# Variants of a nanobody against Shufflon protein B

The target is Shufflon protein B from Enterobacteriaceae.

Target sequence: MATAQATGWRFPGATATCPTGKRVTGGGGICTSRTGYIWLTRSFPSANNSWSAACDTTEDQNGSITVYAICQ

Starting nanobody, numbered sequentially along the chain: QVQLQESGGGLVQPGSSLRLSCAASGFTFSDDYMHWVRQAPGKGPEWVSIINAEGDAINYATSVKGRFSISRDNPSKTLYLQMNSLRPEDSAVYYCARTDPFSSYNKEKILRKYRGQGTQVTVSS

Predicted complex (target, then binder):
């Protein structure tokens, strides 16, 4: 399993990329913020070896995302 | 090469409307989030609005909510900002910017993502 984590203003997003020679077979993301008013807006296989996800919040705040790619 | 070109600004009276356009080229416009940013003389840049890649999720700065409307036309690679009920404090150079929805940015970095010359909006009381 590959992961990627990022923090960003209002719209954090990230891409988790599988090791060379492996392909993505599943994935997901978790969005977090201080207020809890944040949600996952996108989660999908963005390449043969990558899973991408993004969060949004209506608050003027930072949010964090962790993206998971299940690799084979 | 990524290019963003803003147009549609002008000198108007308070209460007027303007529609700004941003023509995009050199990237897959339909994959990216688009923003409007503005900068008044002697001030730092101010984030105005965001629209997602499909055009179905939109946010505004509190100062413009209810008066401005962001939209996009993905086939023509064009971003729009309809500005209604213009006020003198809206006077600024307006820029469009793009962000990768699957990257993360602090606020200051987003405010510096613009690439074009901008279009001047002046609201004279």
């Amino acid at each position: 399993m590959a992961t990627a984590q990022a923090t960003g203003w209002r719209f954090p997003g990230a891409t988790a990329t599988c090791p060379t020679g492996k392909r993505v077979t599943g994935g997901g993301g978790i969005c977090t913020s201080r207020t809890g008013y944040i949600w996952l807006t996108r989660s999908f296989p963005s390449a043969n070896n990558s899973w991408s996800a993004a969060c949004d919040t209506t608050e003027d705040q930072n949010g964090s995302i962790t993206v998971y790619a299940i690799c084979q | 090469q990524v290019q963003l070109q803003e147009s549609g600004g002008g000198l108007v009276q308070p209460g007027s409307s303007l529609r700004l356009s941003c023509a995009a080229s050199g990237f897959t416009f339909s994959d990216d989030y688009m923003h409007w940013v503005r900068q008044a003389p002697g001030k730092g840049p101010e984030w105005v609005s965001i629209i997602n890649a499909e055009g179905d999720a939109i946010n505004y700065a509190t100062s413009v909510k209810g008066r401005f409307s962001i939209s996009r036309d993905n086939p023509s690679k064009t971003l729009y900002l309809q500005m209604n009920s213009l006020r003198p404090e809206d006077s600024a150079v307006y820029y469009c910017a793009r962000t990768d929805p699957f990257s993360s940015y602090n606020k200051e970095k987003i405010l510096r993502k613009y690439r074009g010359q901008g279009t001047q909006v002046t609201v004279s009381s």

Every structure and change in binding described here is a computed prediction, unconfirmed by measurement.

Step 1. Q: Following Y33N/K107Y/R112E, how does the binder compare with the start? A: It is predicted to bind far worse. Beforehand, binder K107 lies against target W9 and forms a salt bridge with target D60, a charge pair tyrosine cannot make. Binder Y33 only grazes the target, and R112 has no lasting contact. The variant cannot be placed reliably, so its contacts are unknown.

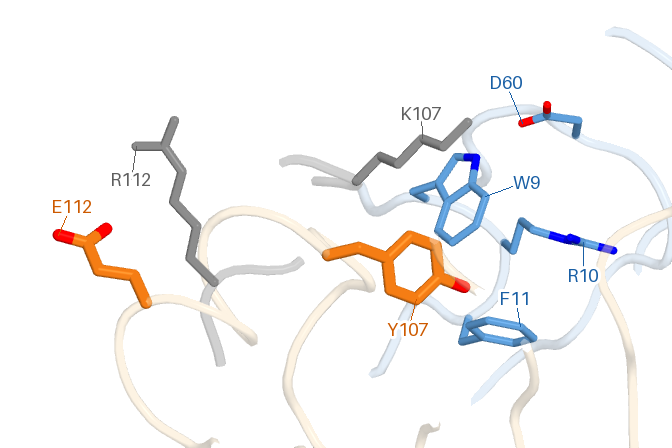
K107Y and R112E overlaid on the earlier pose, with old side chains gray, new ones orange, and target W9, R10, F11 and D60 blue. These views use one predicted model apiece and draw its polar contacts as dashes; the discussion ignores those that don't recur across predictions.

Step 2. Q: True or false: Y33N/K107Y would impair recognition of the target? A: True, predicted recognition falls below the start. Again no dependable pose emerges. The loss is smaller than in step 1, suggesting that R112E adds harm there, though the contacts do not explain why.

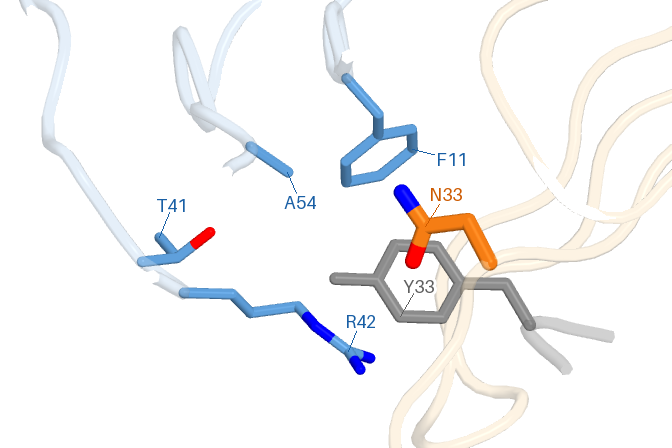
Y33N with target F11, T41, R42 and A54.

Step 3. Q: Does A57L/K107Y/E108D do anything to binding? A: Yes, it greatly weakens predicted binding, and the pose is uncertain. Binder A57 and E108 have no steady partners to lose, so suspicion falls on removing the lysine from target W9 and D60.

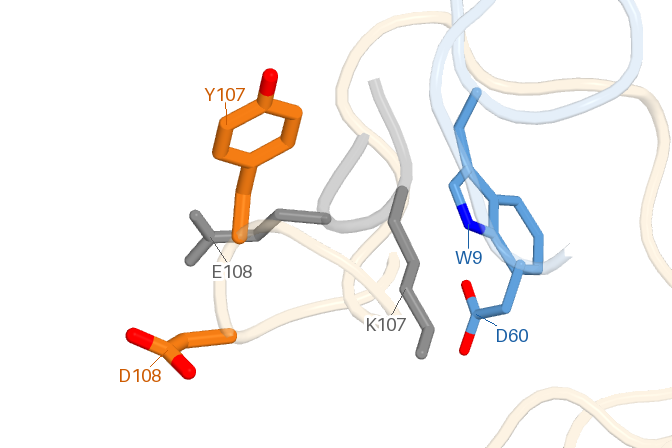
K107Y and E108D overlaid on the earlier pose, with target W9 and D60.

Step 4. Q: With S104M/Y105R, would the complex be more or less stable? A: Less stable, by prediction. In the starting CDR3 loop, S104 rests against target P12 and hydrogen-bonds to the backbone of target G13, while binder Y105 pairs backbones with target W9. Longer side chains may disturb this close fit, but no trustworthy pose shows how.

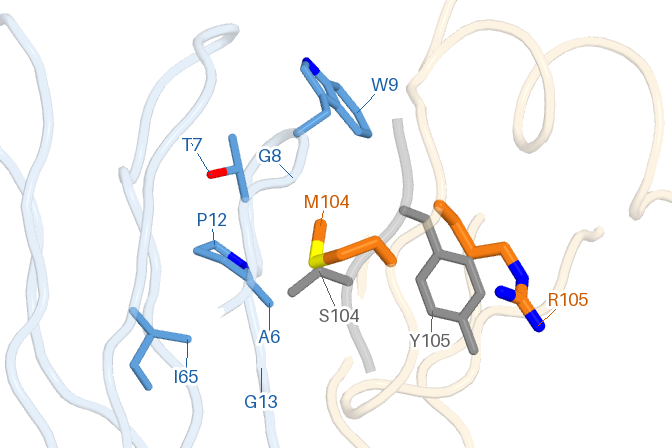
S104M and Y105R with target residues including W9, P12 and G13.

Step 5. Q: Is A57R beneficial, detrimental or neutral? A: Beneficial, in the prediction. The alanine in CDR2 makes no steady contact, whereas arginine is long enough to form a salt bridge with target D56. That added charge pair probably explains the gain, and A57R enters the working design.

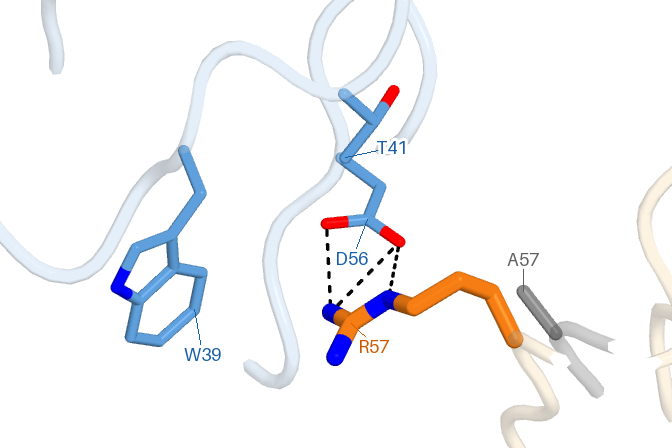
A57R with target W39, T41 and D56.

Step 6. Q: Following S104Y, how does the binder compare with the working design? A: It is expected to bind far worse. The small serine fits against target P12 and bonds to the backbone of target G13. The tyrosine variant has no convincing placement, suggesting too little room for an aromatic ring.

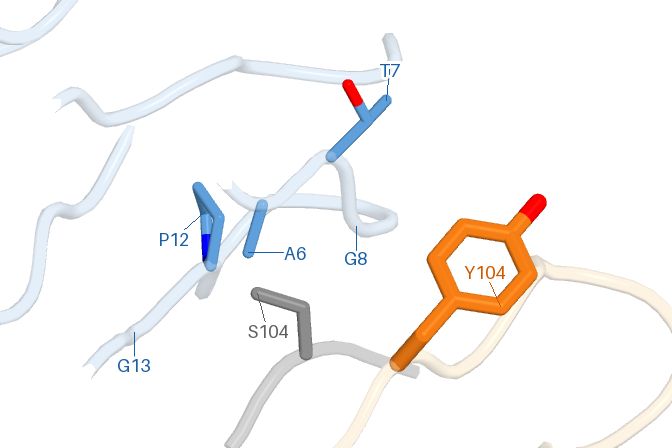
S104Y with target A6, T7, G8, P12 and G13.

Step 7. Q: True or false: R57L would impair recognition? A: True, modelled recognition declines. Leucine sits against target T41 but gives up the salt bridge to target D56. Binder H35 also gains contact with target F11, yet the added packing apparently cannot replace the charge pair.

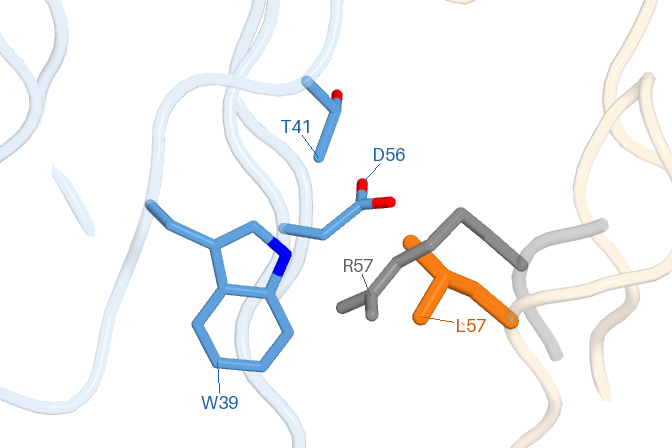
R57L with target W39, T41 and D56.

Step 8. Q: Does P101W/F102E affect binding at all? A: Yes, computed binding weakens sharply, with no reliable pose. Binder P101 only brushes the target, but F102 pairs backbones with target A14 and covers target R42, F44, S52, A53 and A54. Glutamate probably suits that patch poorly, although the bulky tryptophan could also distort CDR3.

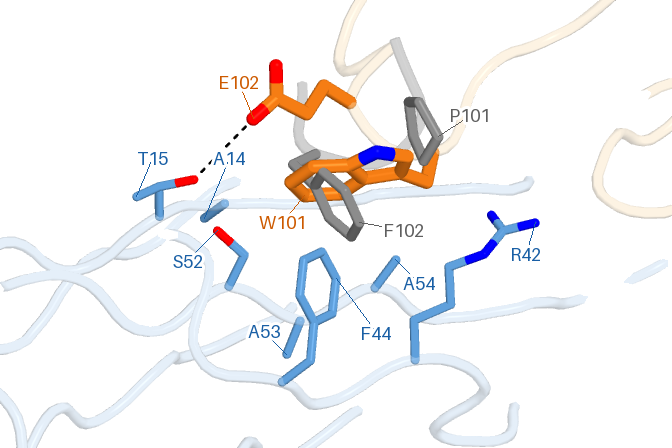
P101W and F102E with target residues including A14, R42, F44 and S52.

Step 9. Q: Would S104N/K107Y make the complex more or less stable? A: Much less stable, as modelled. In the working design, S104 meets target P12 and G13, and K107 leans on target W9. With both changed and the new geometry unresolved, their shares of the loss cannot be separated.

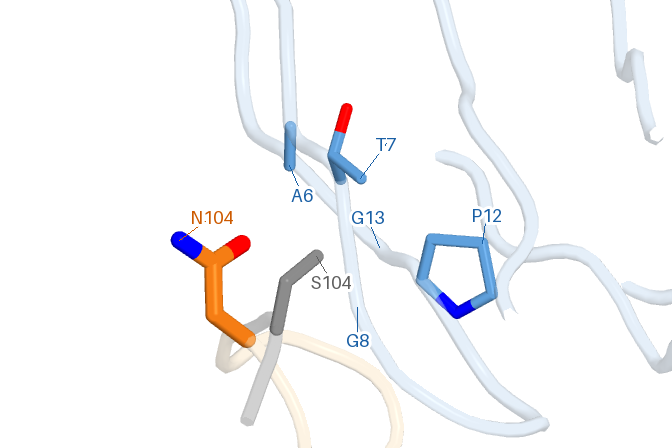
S104N with target A6, T7, G8, P12 and G13.

Step 10. Q: Which label fits K107Y alone: beneficial, detrimental or neutral? A: Strongly detrimental, by prediction, and no pose is dependable. In this working design the lysine lies against target W9 without the salt bridge to target D60. Its value therefore seems to go beyond that bridge: a slim, flexible chain may fit beside tryptophan where a rigid ring cannot.

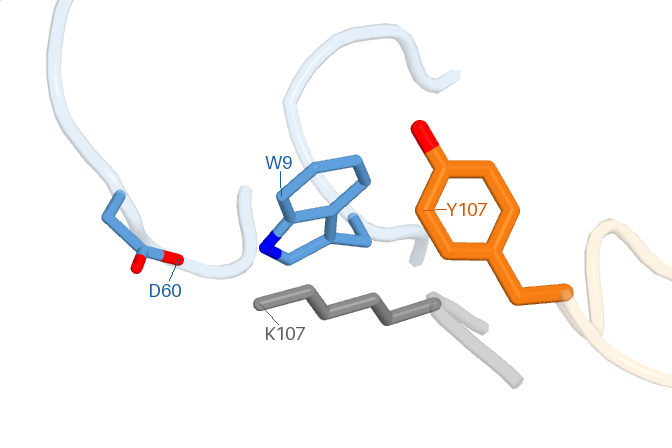
K107Y overlaid on the earlier pose, with target W9 and D60.

Step 11. Q: After Y33W/A53G/K107P, how does binding compare with the working design? A: It is predicted to be far worse, and the variant's position is unclear. Beforehand, binder Y33 presses on target R42 and binder A53 skims it. Proline removes the lysine that meets target W9 and may constrain CDR3, but any of the three edits could contribute.

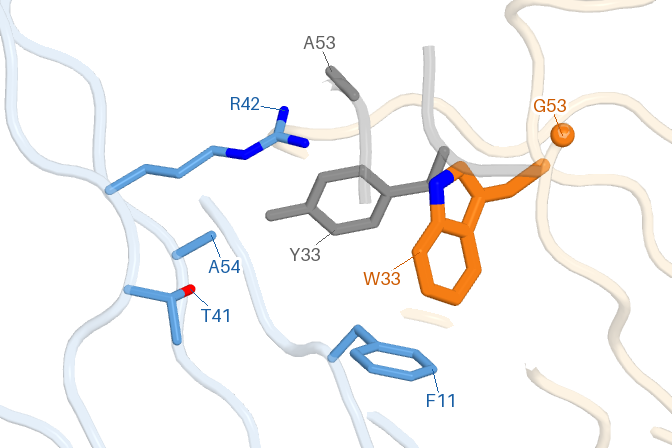
Y33W and A53G with target F11, T41, R42 and A54.

Step 12. Q: True or false: N59T/F102M/S104L would impair recognition? A: True, and the predicted loss is large. Binder N59 makes only glancing contacts, so the likelier causes are losing the ring beside target F44 and adding bulk beside target P12. No reliable structure is available to check this.

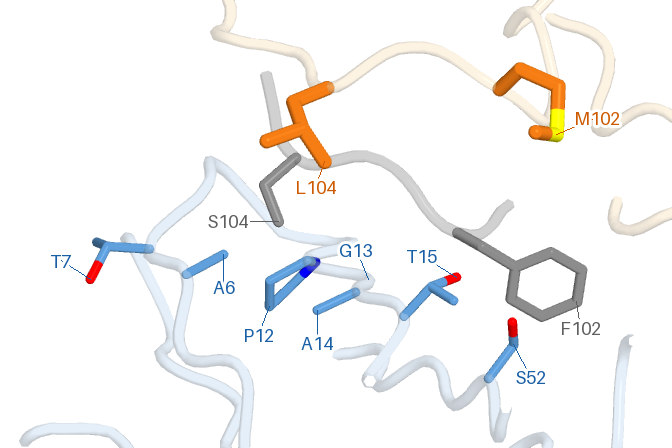
F102M and S104L overlaid on the earlier pose, with target residues including P12, G13, A14 and S52.

Step 13. Q: Does R57L/S103E do anything to binding? A: Yes, it weakens predicted binding. Leucine again trades the salt bridge with target D56 for contact with target T41. Binder S103 pairs backbones with target G13, whereas glutamate only brushes target F11, P12 and G13. Since R57L loses ground alone, the cost of S103E is unclear.

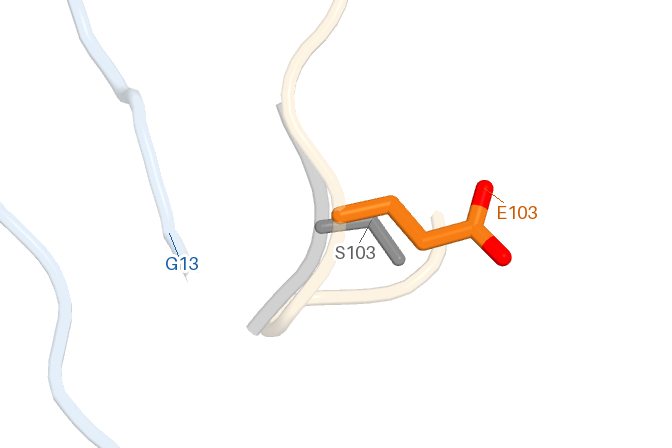
S103E with target G13.

Step 14. Q: If Y33R/S104D/Y105E went in, would the complex be more or less stable? A: Far less stable, according to the computation. The arginine could repel target R42, which binder Y33 contacts, and two negative charges enter the stretch lying along target W9, P12 and G13. Both explanations are tentative without a settled pose.

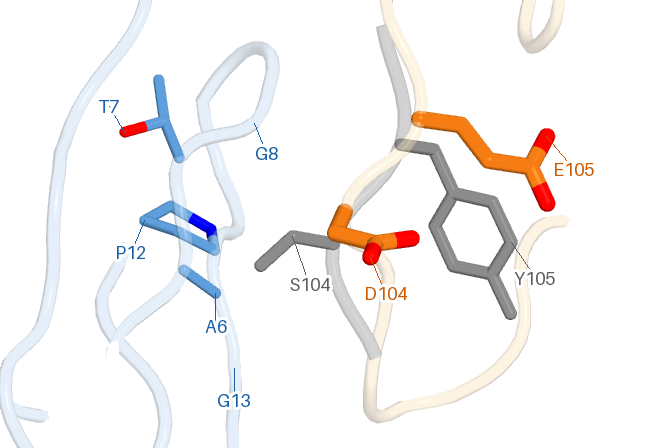
S104D and Y105E with target A6, T7, G8, P12 and G13.

Step 15. Q: Is D32Y/S103R/N106S beneficial, detrimental or neutral? A: Beneficial, as predicted, and all three edits join the working design. Binder position 32 still lacks a steady partner, 103 keeps its backbone bond to target G13, and 106 still grazes target W9. Binder S104 regains a backbone-to-backbone bond with target G13, so CDR3 may sit better, but no single edit can take the credit.

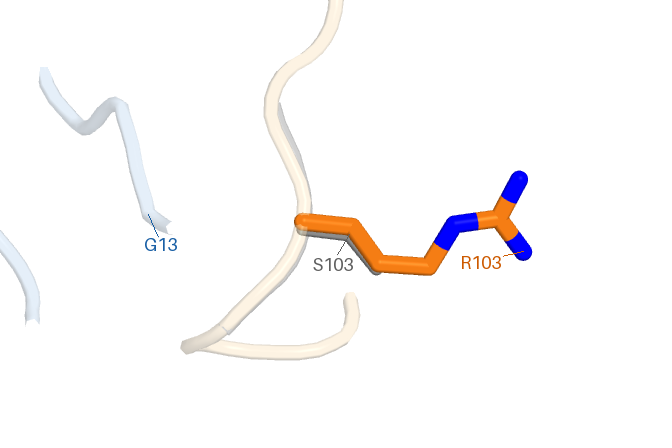
S103R with target G13.

Step 16. Q: Following Y33W/A53T/Y105N, how does the binder compare with the working design? A: It is predicted to bind far worse. Tryptophan turns light contact into packing with target F11, R42 and A54, threonine still only skims target R42, and asparagine keeps the backbone bond to target W9. However, binder R57 loses its salt bridge to target D56, and binder R103 its bond to target G13. Closer packing in one place may be displacing the binder elsewhere.

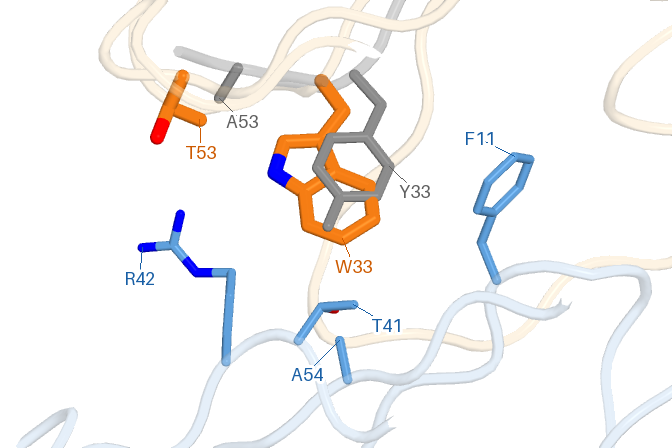
Y33W and A53T with target F11, T41, R42 and A54.

Step 17. Q: True or false: R57A/R103S/K107Y would impair recognition? A: True, computed recognition drops steeply, leaving no clear pose. Alanine cannot reproduce the arginine's salt bridge to target D56, and K107Y, beside target W9, is already harmful alone. Serine at binder position 103 bonds to target G13 in earlier designs, making it a less obvious suspect.

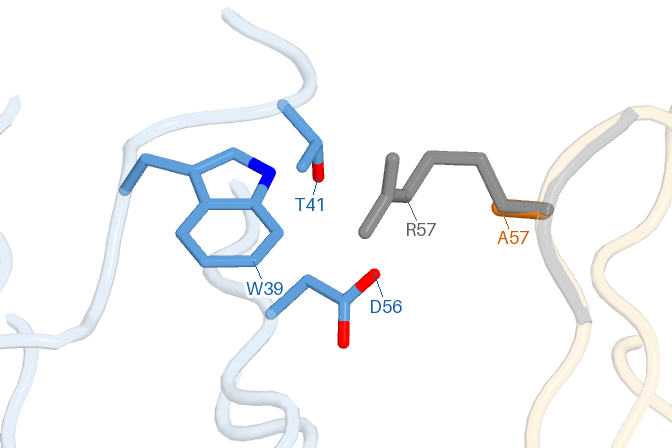
R57A overlaid on the earlier pose, with target W39, T41 and D56.

Step 18. Q: Does A53D/F102Y change binding at all? A: Yes, it strengthens predicted binding, and both edits are kept. Where alanine merely skims target R42, aspartate forms a salt bridge, while binder E54 loses its own bridge to that arginine. Tyrosine preserves the phenylalanine's packing and backbone bond and adds a hydrogen bond to target R42. Either edit, or both, may supply the gain.

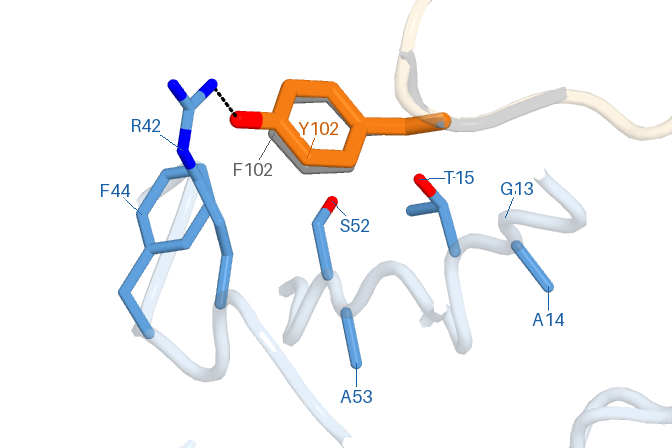
F102Y with target residues including A14, R42, F44 and S52.

Step 19. Q: Would Y102M/S104H leave the complex more or less stable? A: Far less stable, in the prediction. Methionine still meets target F44 and S52 but loses the tyrosine's other packing and its bonds to target A14 and R42. Histidine contacts target A6 and P12 and bonds to target T7 in place of G13. New packing by binder H35 on target F11 and binder P101 on target R42 apparently cannot compensate.

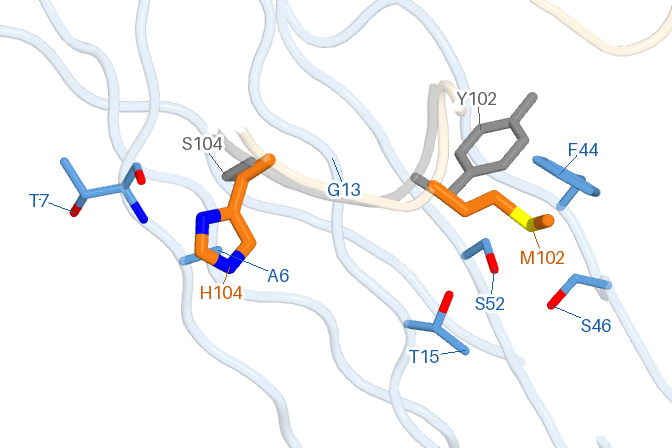
Y102M and S104H with target residues including A6, T7, G13, F44 and S52.

The best design is the one from step 18, carrying D32Y/A53D/A57R/F102Y/S103R/N106S. It is predicted to bind far better than the start, with a confidently modelled interface.

Final sequence: QVQLQESGGGLVQPGSSLRLSCAASGFTFSDYYMHWVRQAPGKGPEWVSIINDEGDRINYATSVKGRFSISRDNPSKTLYLQMNSLRPEDSAVYYCARTDPYRSYSKEKILRKYRGQGTQVTVSS

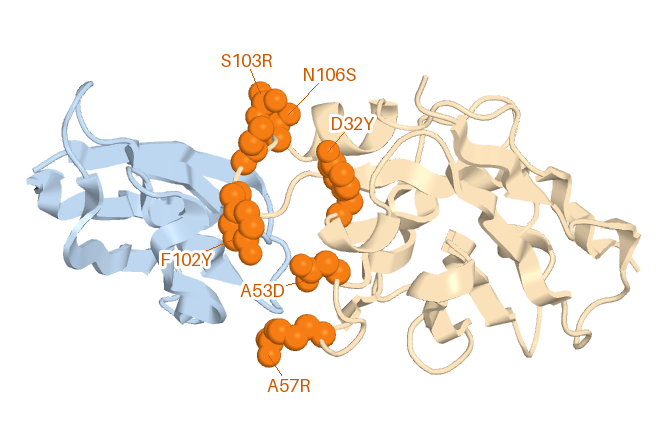
The final complex, with the target pale blue, the binder pale orange, and side chains that differ from the start as orange spheres.

What does this target want from a binder? The predictions favor a CDR3 whose backbone, at positions 102 to 105, hydrogen-bonds to target A14, G13 and W9. They favor an aromatic ring at binder position 102 over target R42 and F44, a small serine at 104 beside target P12, and lysine at 107 against target W9, within reach of target D60. In CDR2 they favor complementary charges: arginine at 57 for target D56 and, tested only together with binder Y102, aspartate at 53 for target R42. Binder W47 and I50, never varied, supply hydrophobic packing around target F11.

The predictions disfavor tyrosine at binder positions 104 and 107 and leucine at 57, each tested alone. Combined edits also argue against other bulk at 104, losing the ring at 102, and gaining packing at the expense of salt bridges and backbone bonds.